Engineer: The target is an AAA domain-containing protein from Halobacteroidaceae, possibly just one domain of it. The site is a patch of helices and loops, and the binder is an antibody Fv.

Target: MDKIGIDILIVGICASGKSSVVKRLNELGFKARACAQEHSCVKSFWAKLDPDVLVALDCSYDTIKERRNVQWGEKRIKVQKERLKDALENCDLYLKTDHLTLEETVDKIIEYLTSEGLIEGGESSIKGVG

Starting binder: VH: QVQLQESGPGLVAPSQSLSITCTVSGFSLTDYHVNWVRQPPGKGLEWLGMILFDGWTSYNSALKSRLSISKDNSKSQVFLKMNSLHTDDTARYYCAREDDYGFDYWGQGTTLTVSS VL: DIVLTQSPASLSASVGETVTITCRASGNVRKFFAWYQQKQGKSPQLLVYSASNLADGVPSRFSGSGSGTQYSLKINSLQPEDFGSYYCQHSYGKTDTFGGGTKLEIK

Modelled complex:
Amino acid sequence: MDKIGIDILIVGICASGKSSVVKRLNELGFKARACAQEHSCVKSFWAKLDPDVLVALDCSYDTIKERRNVQWGEKRIKVQKERLKDALENCDLYLKTDHLTLEETVDKIIEYLTSEGLIEGGESSIKGVG
Amino acid sequence: QVQLQESGPGLVAPSQSLSITCTVSGFSLTDYHVNWVRQPPGKGLEWLGMILFDGWTSYNSALKSRLSISKDNSKSQVFLKMNSLHTDDTARYYCAREDDYGFDYWGQGTTLTVSS
Amino acid sequence: DIVLTQSPASLSASVGETVTITCRASGNVRKFFAWYQQKQGKSPQLLVYSASNLADGVPSRFSGSGSGTQYSLKINSLQPEDFGSYYCQHSYGKTDTFGGGTKLEIK
Repeated sequence: MDKIGIDILIVGICASGKSSVVKRLNELGFKARACAQEHSCVKSFWAKLDPDVLVALDCSYDTIKERRNVQWGEKRIKVQKERLKDALENCDLYLKTDHLTLEETVDKIIEYLTSEGLIEGGESSIKGVG
Repeated sequence: QVQLQESGPGLVAPSQSLSITCTVSGFSLTDYHVNWVRQPPGKGLEWLGMILFDGWTSYNSALKSRLSISKDNSKSQVFLKMNSLHTDDTARYYCAREDDYGFDYWGQGTTLTVSS
Repeated sequence: DIVLTQSPASLSASVGETVTITCRASGNVRKFFAWYQQKQGKSPQLLVYSASNLADGVPSRFSGSGSGTQYSLKINSLQPEDFGSYYCQHSYGKTDTFGGGTKLEIK
């Protein structure tokens, strides 16, 4: 398996960093994409995308307020978390990004892929259908 | 209350085209997927295709060259079109709402007979 | 691409018996797996979703189990209203498929 053959799907609440993580993983030669699961009333939407690896990113309400400088209420975040519930229960890797830099988050994803034998130490991939 | 109702032509000649409309109520097509399933007389269920809440479509690989699914969210309607009909396409055609993990509401189905 | 092999195709049983219907998937469906009941002349009805969760209103004598490629539906203490056809279904990925069905008849 090589890193070009692994289809990585990133889900998470707004401000969890998923767009930046996707961009960085793609710059490193991985096949990554984001899924707008937090906006879907269908909780299992992510499964239709048939990813090899599902990564869920999370952060606290306080972190969301700090990162977005917005006046979102807790109700909006609770709705997003409910829409993510199925992905959170089925993900291969869960990361709380409150105290992680972008590079640390990406490194943890790569560490997971290596530890599961999906890539070689620092690179490699798995080809699969879930 | 959630309802789906199929309407179609009933009888169609071979080589012609089928158009069936699924009219839904009690939910928004922007929130749920809709699937099409058929059942030939005395036979099992065959999945035909789906249209996701966001408009993305996918089809049964064996039939996809003849199928087209579309929808009109504002009219609460989903459309199934099938070209080049054969007598083997005689079946009861259902639309069904897909919730999180299954088809939780089905229409009553409409029968299509393909005959000369 | 995933094919569901459902067995048996036909099953005869008496009221009060326990029966099991099995379904094998040609690939891993991650428990995105459902069971439907269809009575003569009626639309299918969802019985089980996510492999093991009962749909609303389904009696507790029904149970689903399985993971990966192997799934089962068990009906304990059959009742007269349980006779009919049963279908397995996966909903993982870009296509959905049904098993061939099991016709459950009164002995």

Analyst: Every structure and every shift in binding here is computed, not measured. Numbering runs sequentially along each chain. Binder residues are marked heavy or light, and the rest are the target's.

Engineer: The first design changes F to Y at heavy 53, D to Y at heavy 100, S to T at light 91 and K to L at light 94. The originals respectively touch S40 and F45, hydrogen-bond to K43's backbone, hydrogen-bond to K48, and graze K48. Is this expected to enhance or reduce affinity?

Analyst: Expected to reduce it. No reliable binding geometry emerges to show which substitution is responsible.

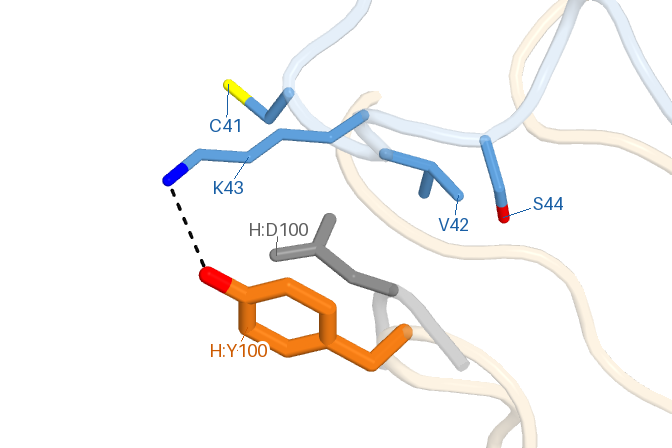
D to Y at heavy 100, old side chain gray and new orange, with target C41 through S44 in blue. Only one of the repeated predictions is pictured each time, with dashes for its possible hydrogen bonds; the text counts only contacts that most of the models share.

Engineer: Light F32 rests against S44, W46 and A47, and light G93 shares a backbone hydrogen bond with A47. How would you classify F to L at light 32 with G to S at light 93?

Analyst: Predicted detrimental. Losing either the broad ring or glycine's flexibility could explain it.

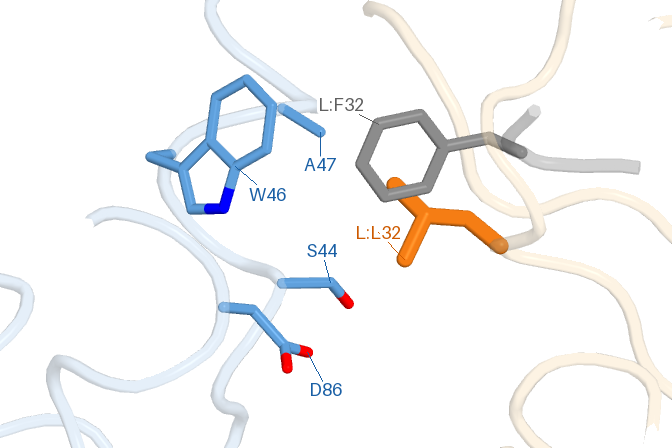
F to L at light 32, with target S44, W46 and A47.

Engineer: Take H to F at heavy 33, Y to Q at heavy 101, N to Q at light 28 and K to E at light 94. Heavy H33 touches V42, heavy Y101 meets S44 and hydrogen-bonds to D86, and the light pair make little contact. Is binding better?

Analyst: No, it is predicted worse. The placement is too uncertain to show why.

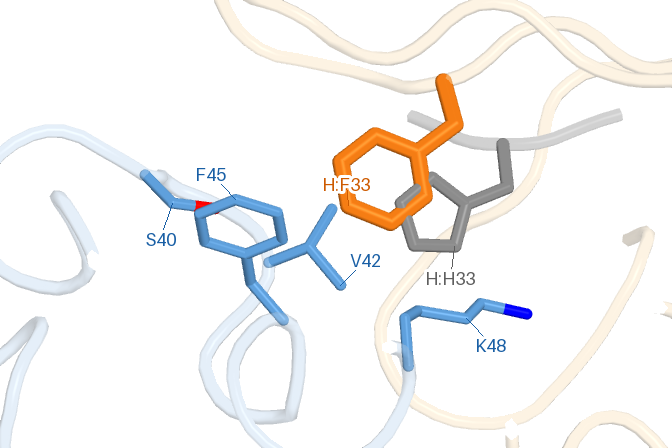
H to F at heavy 33, with target V42, F45 and K48.

Engineer: Does F to Y at heavy 53, against S40 and F45, plus Y to N at heavy 101, against S44 and D86, compromise recognition?

Analyst: Yes, in the prediction. The added hydroxyl may fit poorly, or asparagine may fall short of D86.

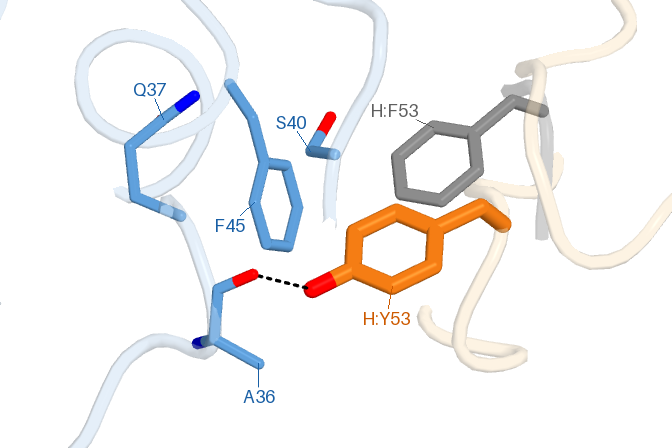
F to Y at heavy 53, with target S40 and F45.

Engineer: Consider Y to F at heavy 101, R to S at light 30, G to A at light 93 and D to Y at light 96. The originals respectively bond to D86, the P51 and D52 backbone, A47, and K48. Would the grip strengthen?

Analyst: No, the modelled grip weakens. Removing light D96's salt bridge with K48 is one plausible cause.

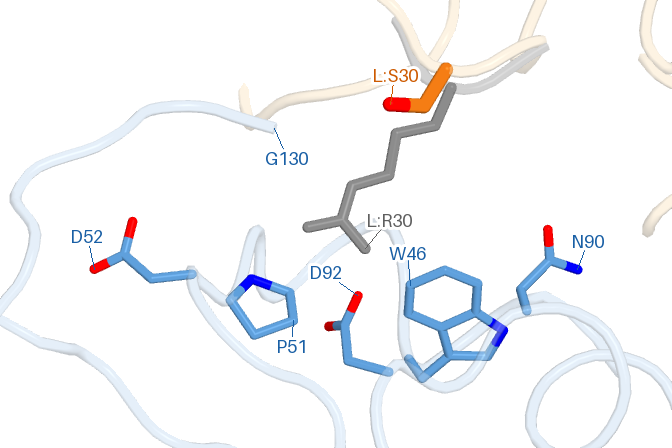
R to S at light 30, overlaid on the earlier pose, with target P51 and D52.

Engineer: Estimate the effect of G to D at light 93 alone, where the backbone pairs with A47.

Analyst: It likely impairs binding. So close a backbone approach may leave no room for aspartate.

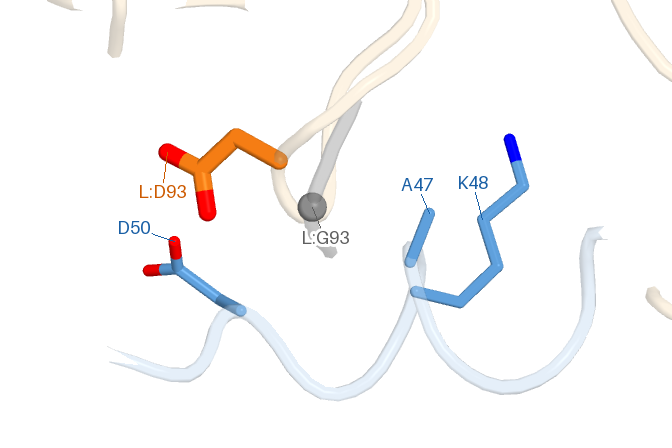
G to D at light 93, with target A47, K48 and D50.

Engineer: Heavy E98 forms a salt bridge with K48, while light N28 has no lasting contact. Should E to K at heavy 98 with N to M at light 28 enhance or reduce affinity?

Analyst: A reduction is expected, probably because a positive charge replaces K48's negative partner.

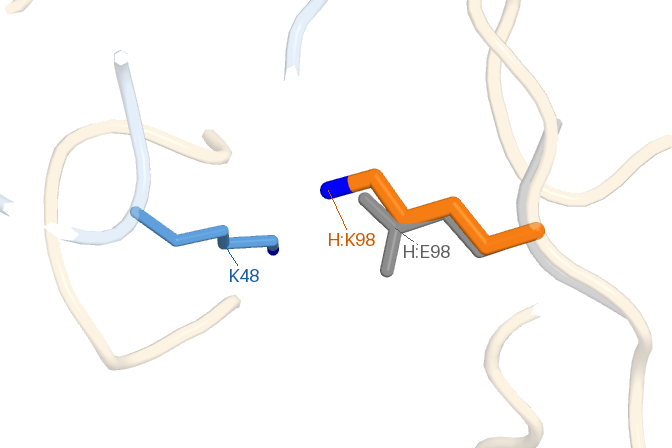
E to K at heavy 98, overlaid on the earlier pose, with target K48.

Engineer: Classify D to L at heavy 99, S to E at light 91, Y to H at light 92 and G to M at light 93. Heavy D99 has no stable contact, and the light trio covers A47, K48 and D50.

Analyst: Computed as detrimental. Changing three consecutive light residues may distort their loop.

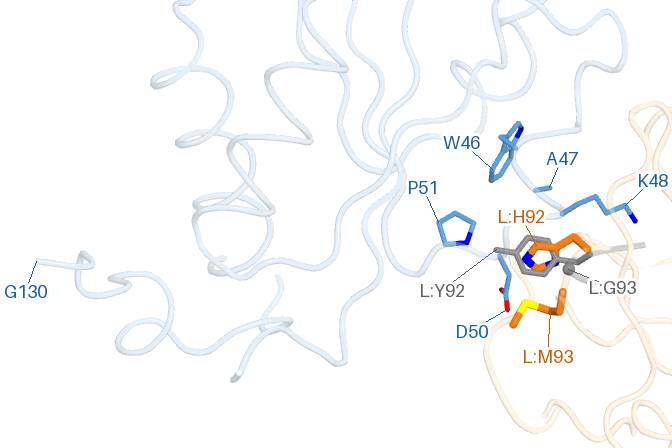
Y to H at light 92 and G to M at light 93, with target A47 and D50.

Engineer: Light S91's backbone hydrogen-bonds to K48. Is binding better with just S to D there?

Analyst: No, it is predicted worse. Heavy E98 and light D96 already pair with K48, so another acid may crowd like charges. No variant so far docks convincingly, and the starting binder remains the parent sequence.

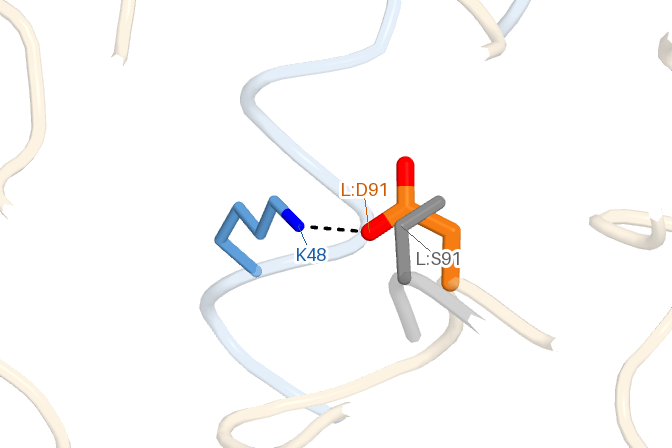
S to D at light 91, with target K48.

Engineer: Heavy D31 lies against C41. Does D to L there compromise recognition?

Analyst: No, predicted recognition improves. Leucine keeps that contact and adds a backbone hydrogen bond with C41. Heavy H33 also reaches F45, and heavy F53 reaches A36 and H39. A nonpolar neighbor may suit cysteine better, letting the loop settle. This becomes the parent sequence.

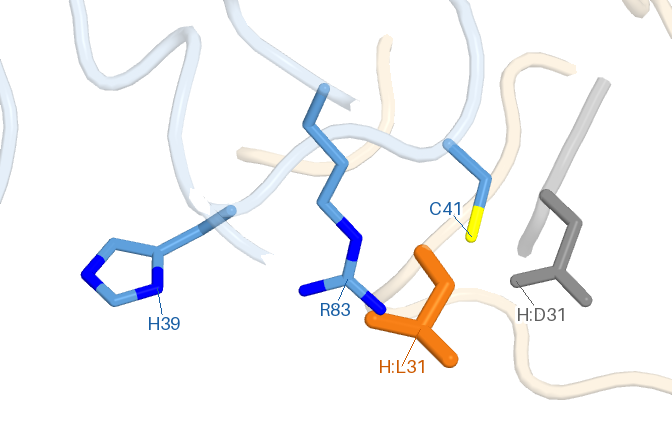
D to L at heavy 31, with target H39, C41 and R83.

Engineer: Heavy F53 now touches A36, H39, S40 and F45, while heavy D54 skims F45. Would F to V at heavy 53 with D to I at heavy 54 strengthen the grip?

Analyst: No, the modelled grip weakens greatly, with no dependable placement. Valine may be too small to span that patch.

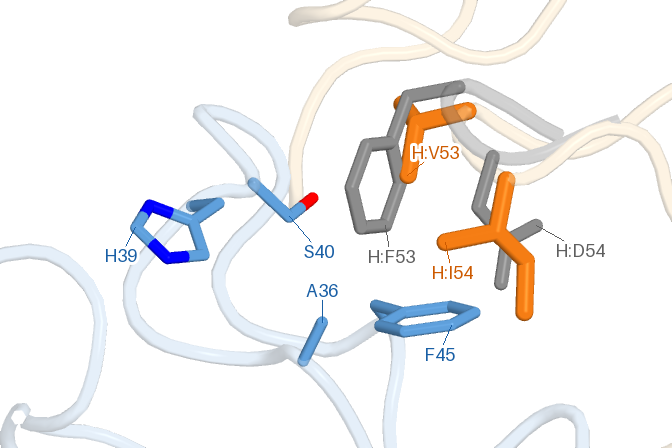
F to V at heavy 53 and D to I at heavy 54, overlaid on the earlier pose, with target H39 and F45.

Engineer: Estimate Y to E at heavy 32, F to L at heavy 53, D to F at heavy 99 and F to R at light 32. The originals respectively touch C41, cover the F45 patch, brush C41 and V42, and meet S44 and A47.

Analyst: Binding is likely impaired severely. The geometry is unresolved, but losing three aromatic rings may strip away packing.

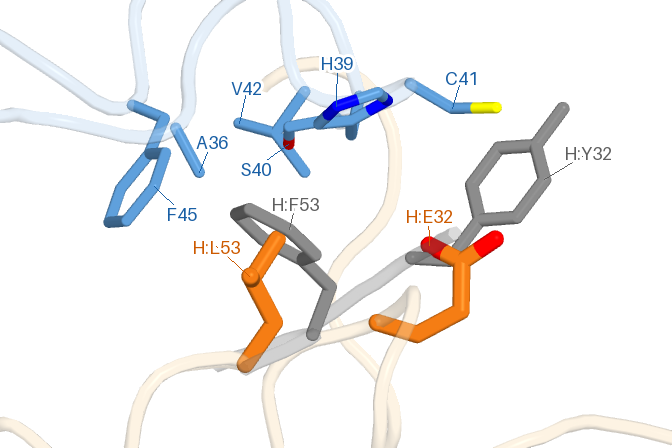
F to L at heavy 53 and Y to E at heavy 32, with target C41 and F45.

Engineer: Take F to I at heavy 53, D to N at heavy 100, F to P at light 32 and S to G at light 91. Both rings sit as before, heavy D100 salt-bridges K43, and light S91 grazes K48. Enhancing or reducing?

Analyst: Expected to reduce affinity, leaving the parent sequence unchanged. Ring loss may matter again, though no trustworthy pose supports that.

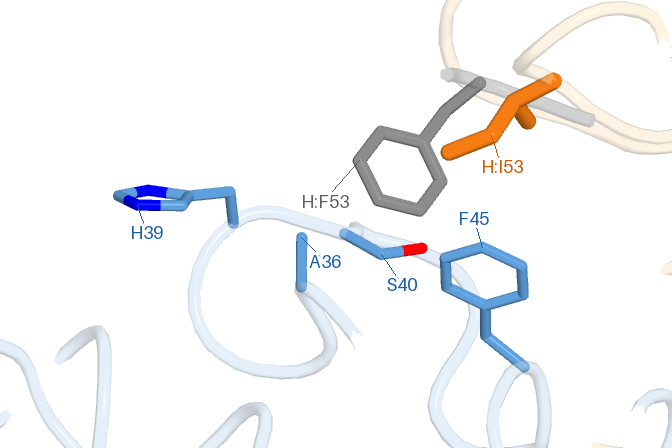
F to I at heavy 53, with target H39, S40 and F45.

Engineer: Classify H to F at heavy 33, R to K at light 30, F to L at light 33 and Y to W at light 92. Heavy H33 touches V42 and F45, light Y92 now just brushes D50, and the others lack persistent contacts.

Analyst: Predicted enhancing, and all four enter the parent sequence. Heavy F33 adds contact with K48. Light W92 lies against W46, A47 and D50, hydrogen-bonding to D50, while heavy W56 loses L49. The larger rings may fill the interface better, but neither is tested alone, and heavy F33 also appears in an earlier, poorer design.

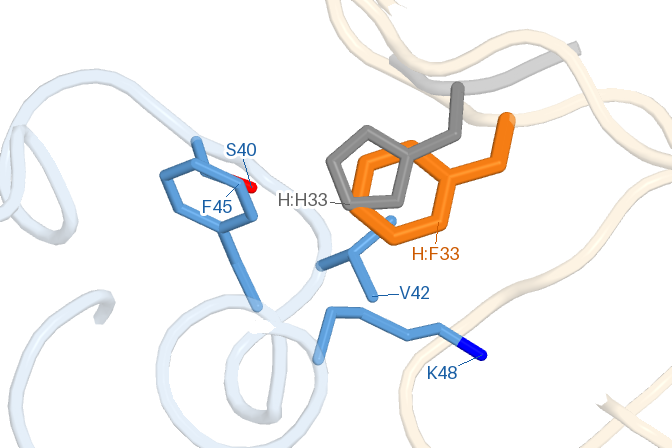
H to F at heavy 33, with target V42, F45 and K48.

Engineer: Is binding better with L to A at heavy 31, F to E at heavy 53, E to Q at heavy 98 and G to Y at light 93? The originals hold C41, the F45 patch, K48 and A47 respectively.

Analyst: No, it is predicted far worse, without a credible pose. Packing, charge pairing and backbone fit may all suffer together.

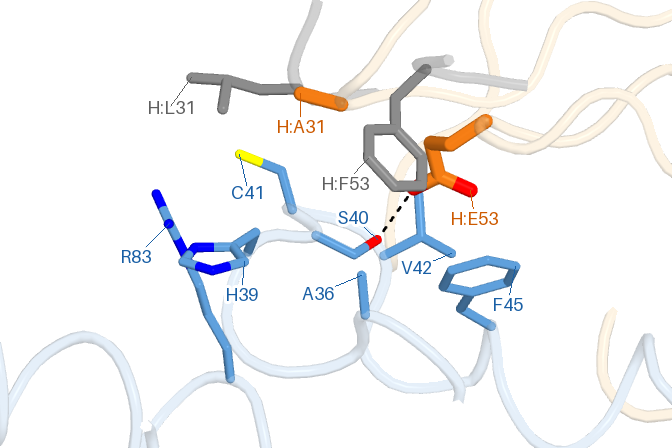
F to E at heavy 53 and L to A at heavy 31, with target C41 and F45.

Engineer: Heavy Y101 now only grazes K43, as light S91 does K48. Does Y to R at heavy 101 with S to T at light 91 compromise recognition?

Analyst: No, computed recognition improves, and both are kept. Arginine finds no steady partner, threonine still grazes K48, and heavy D100 loses its K43 salt bridge, so the contacts don't explain the gain.

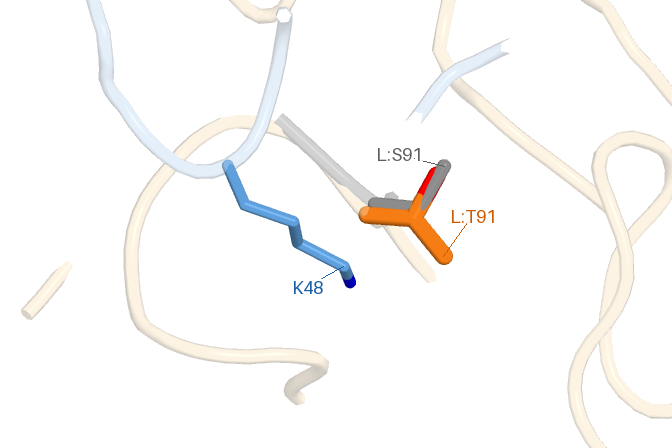
S to T at light 91, with target K48.

Engineer: Which design is best overall?

Analyst: That last one, carrying heavy L31, F33 and R101 with light K30, L33, T91 and W92. It is predicted to bind far better than the start, with moderate confidence in its interface.

Final binder: VH: QVQLQESGPGLVAPSQSLSITCTVSGFSLTLYFVNWVRQPPGKGLEWLGMILFDGWTSYNSALKSRLSISKDNSKSQVFLKMNSLHTDDTARYYCAREDDRGFDYWGQGTTLTVSS VL: DIVLTQSPASLSASVGETVTITCRASGNVKKFLAWYQQKQGKSPQLLVYSASNLADGVPSRFSGSGSGTQYSLKINSLQPEDFGSYYCQHTWGKTDTFGGGTKLEIK

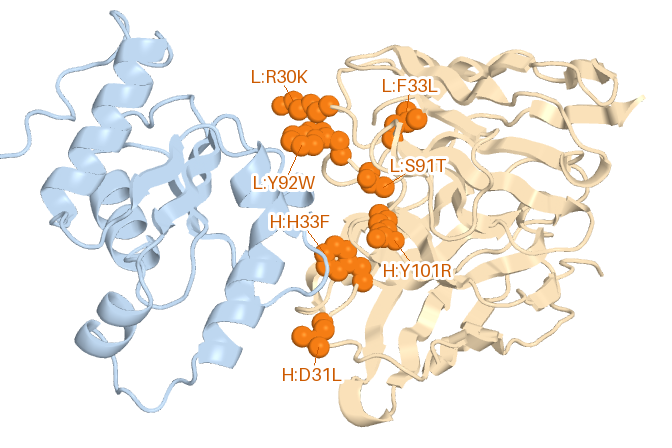
The final complex, target pale blue and binder pale orange, with side chains that differ from the start as orange spheres.

Engineer: What does this target want from a binder?

Analyst: The predictions favor acids at heavy 98 and light 96 to pair with K48, with nonpolar packing around them. Heavy F33, L52 and F53 cover F45, while light F32 and W92 lay rings against W46 and A47. Leucine at heavy 31, beside C41, is the only gain traced to a single substitution, and glycine at light 93 appears to suit the backbone bond with A47.

They disfavor aspartate at light 91 or 93. Less certainly, since the evidence comes from combined substitutions, they also disfavor other side chains at light 93, removing K48's acidic partners, and replacing phenylalanine at heavy 53 or light 32.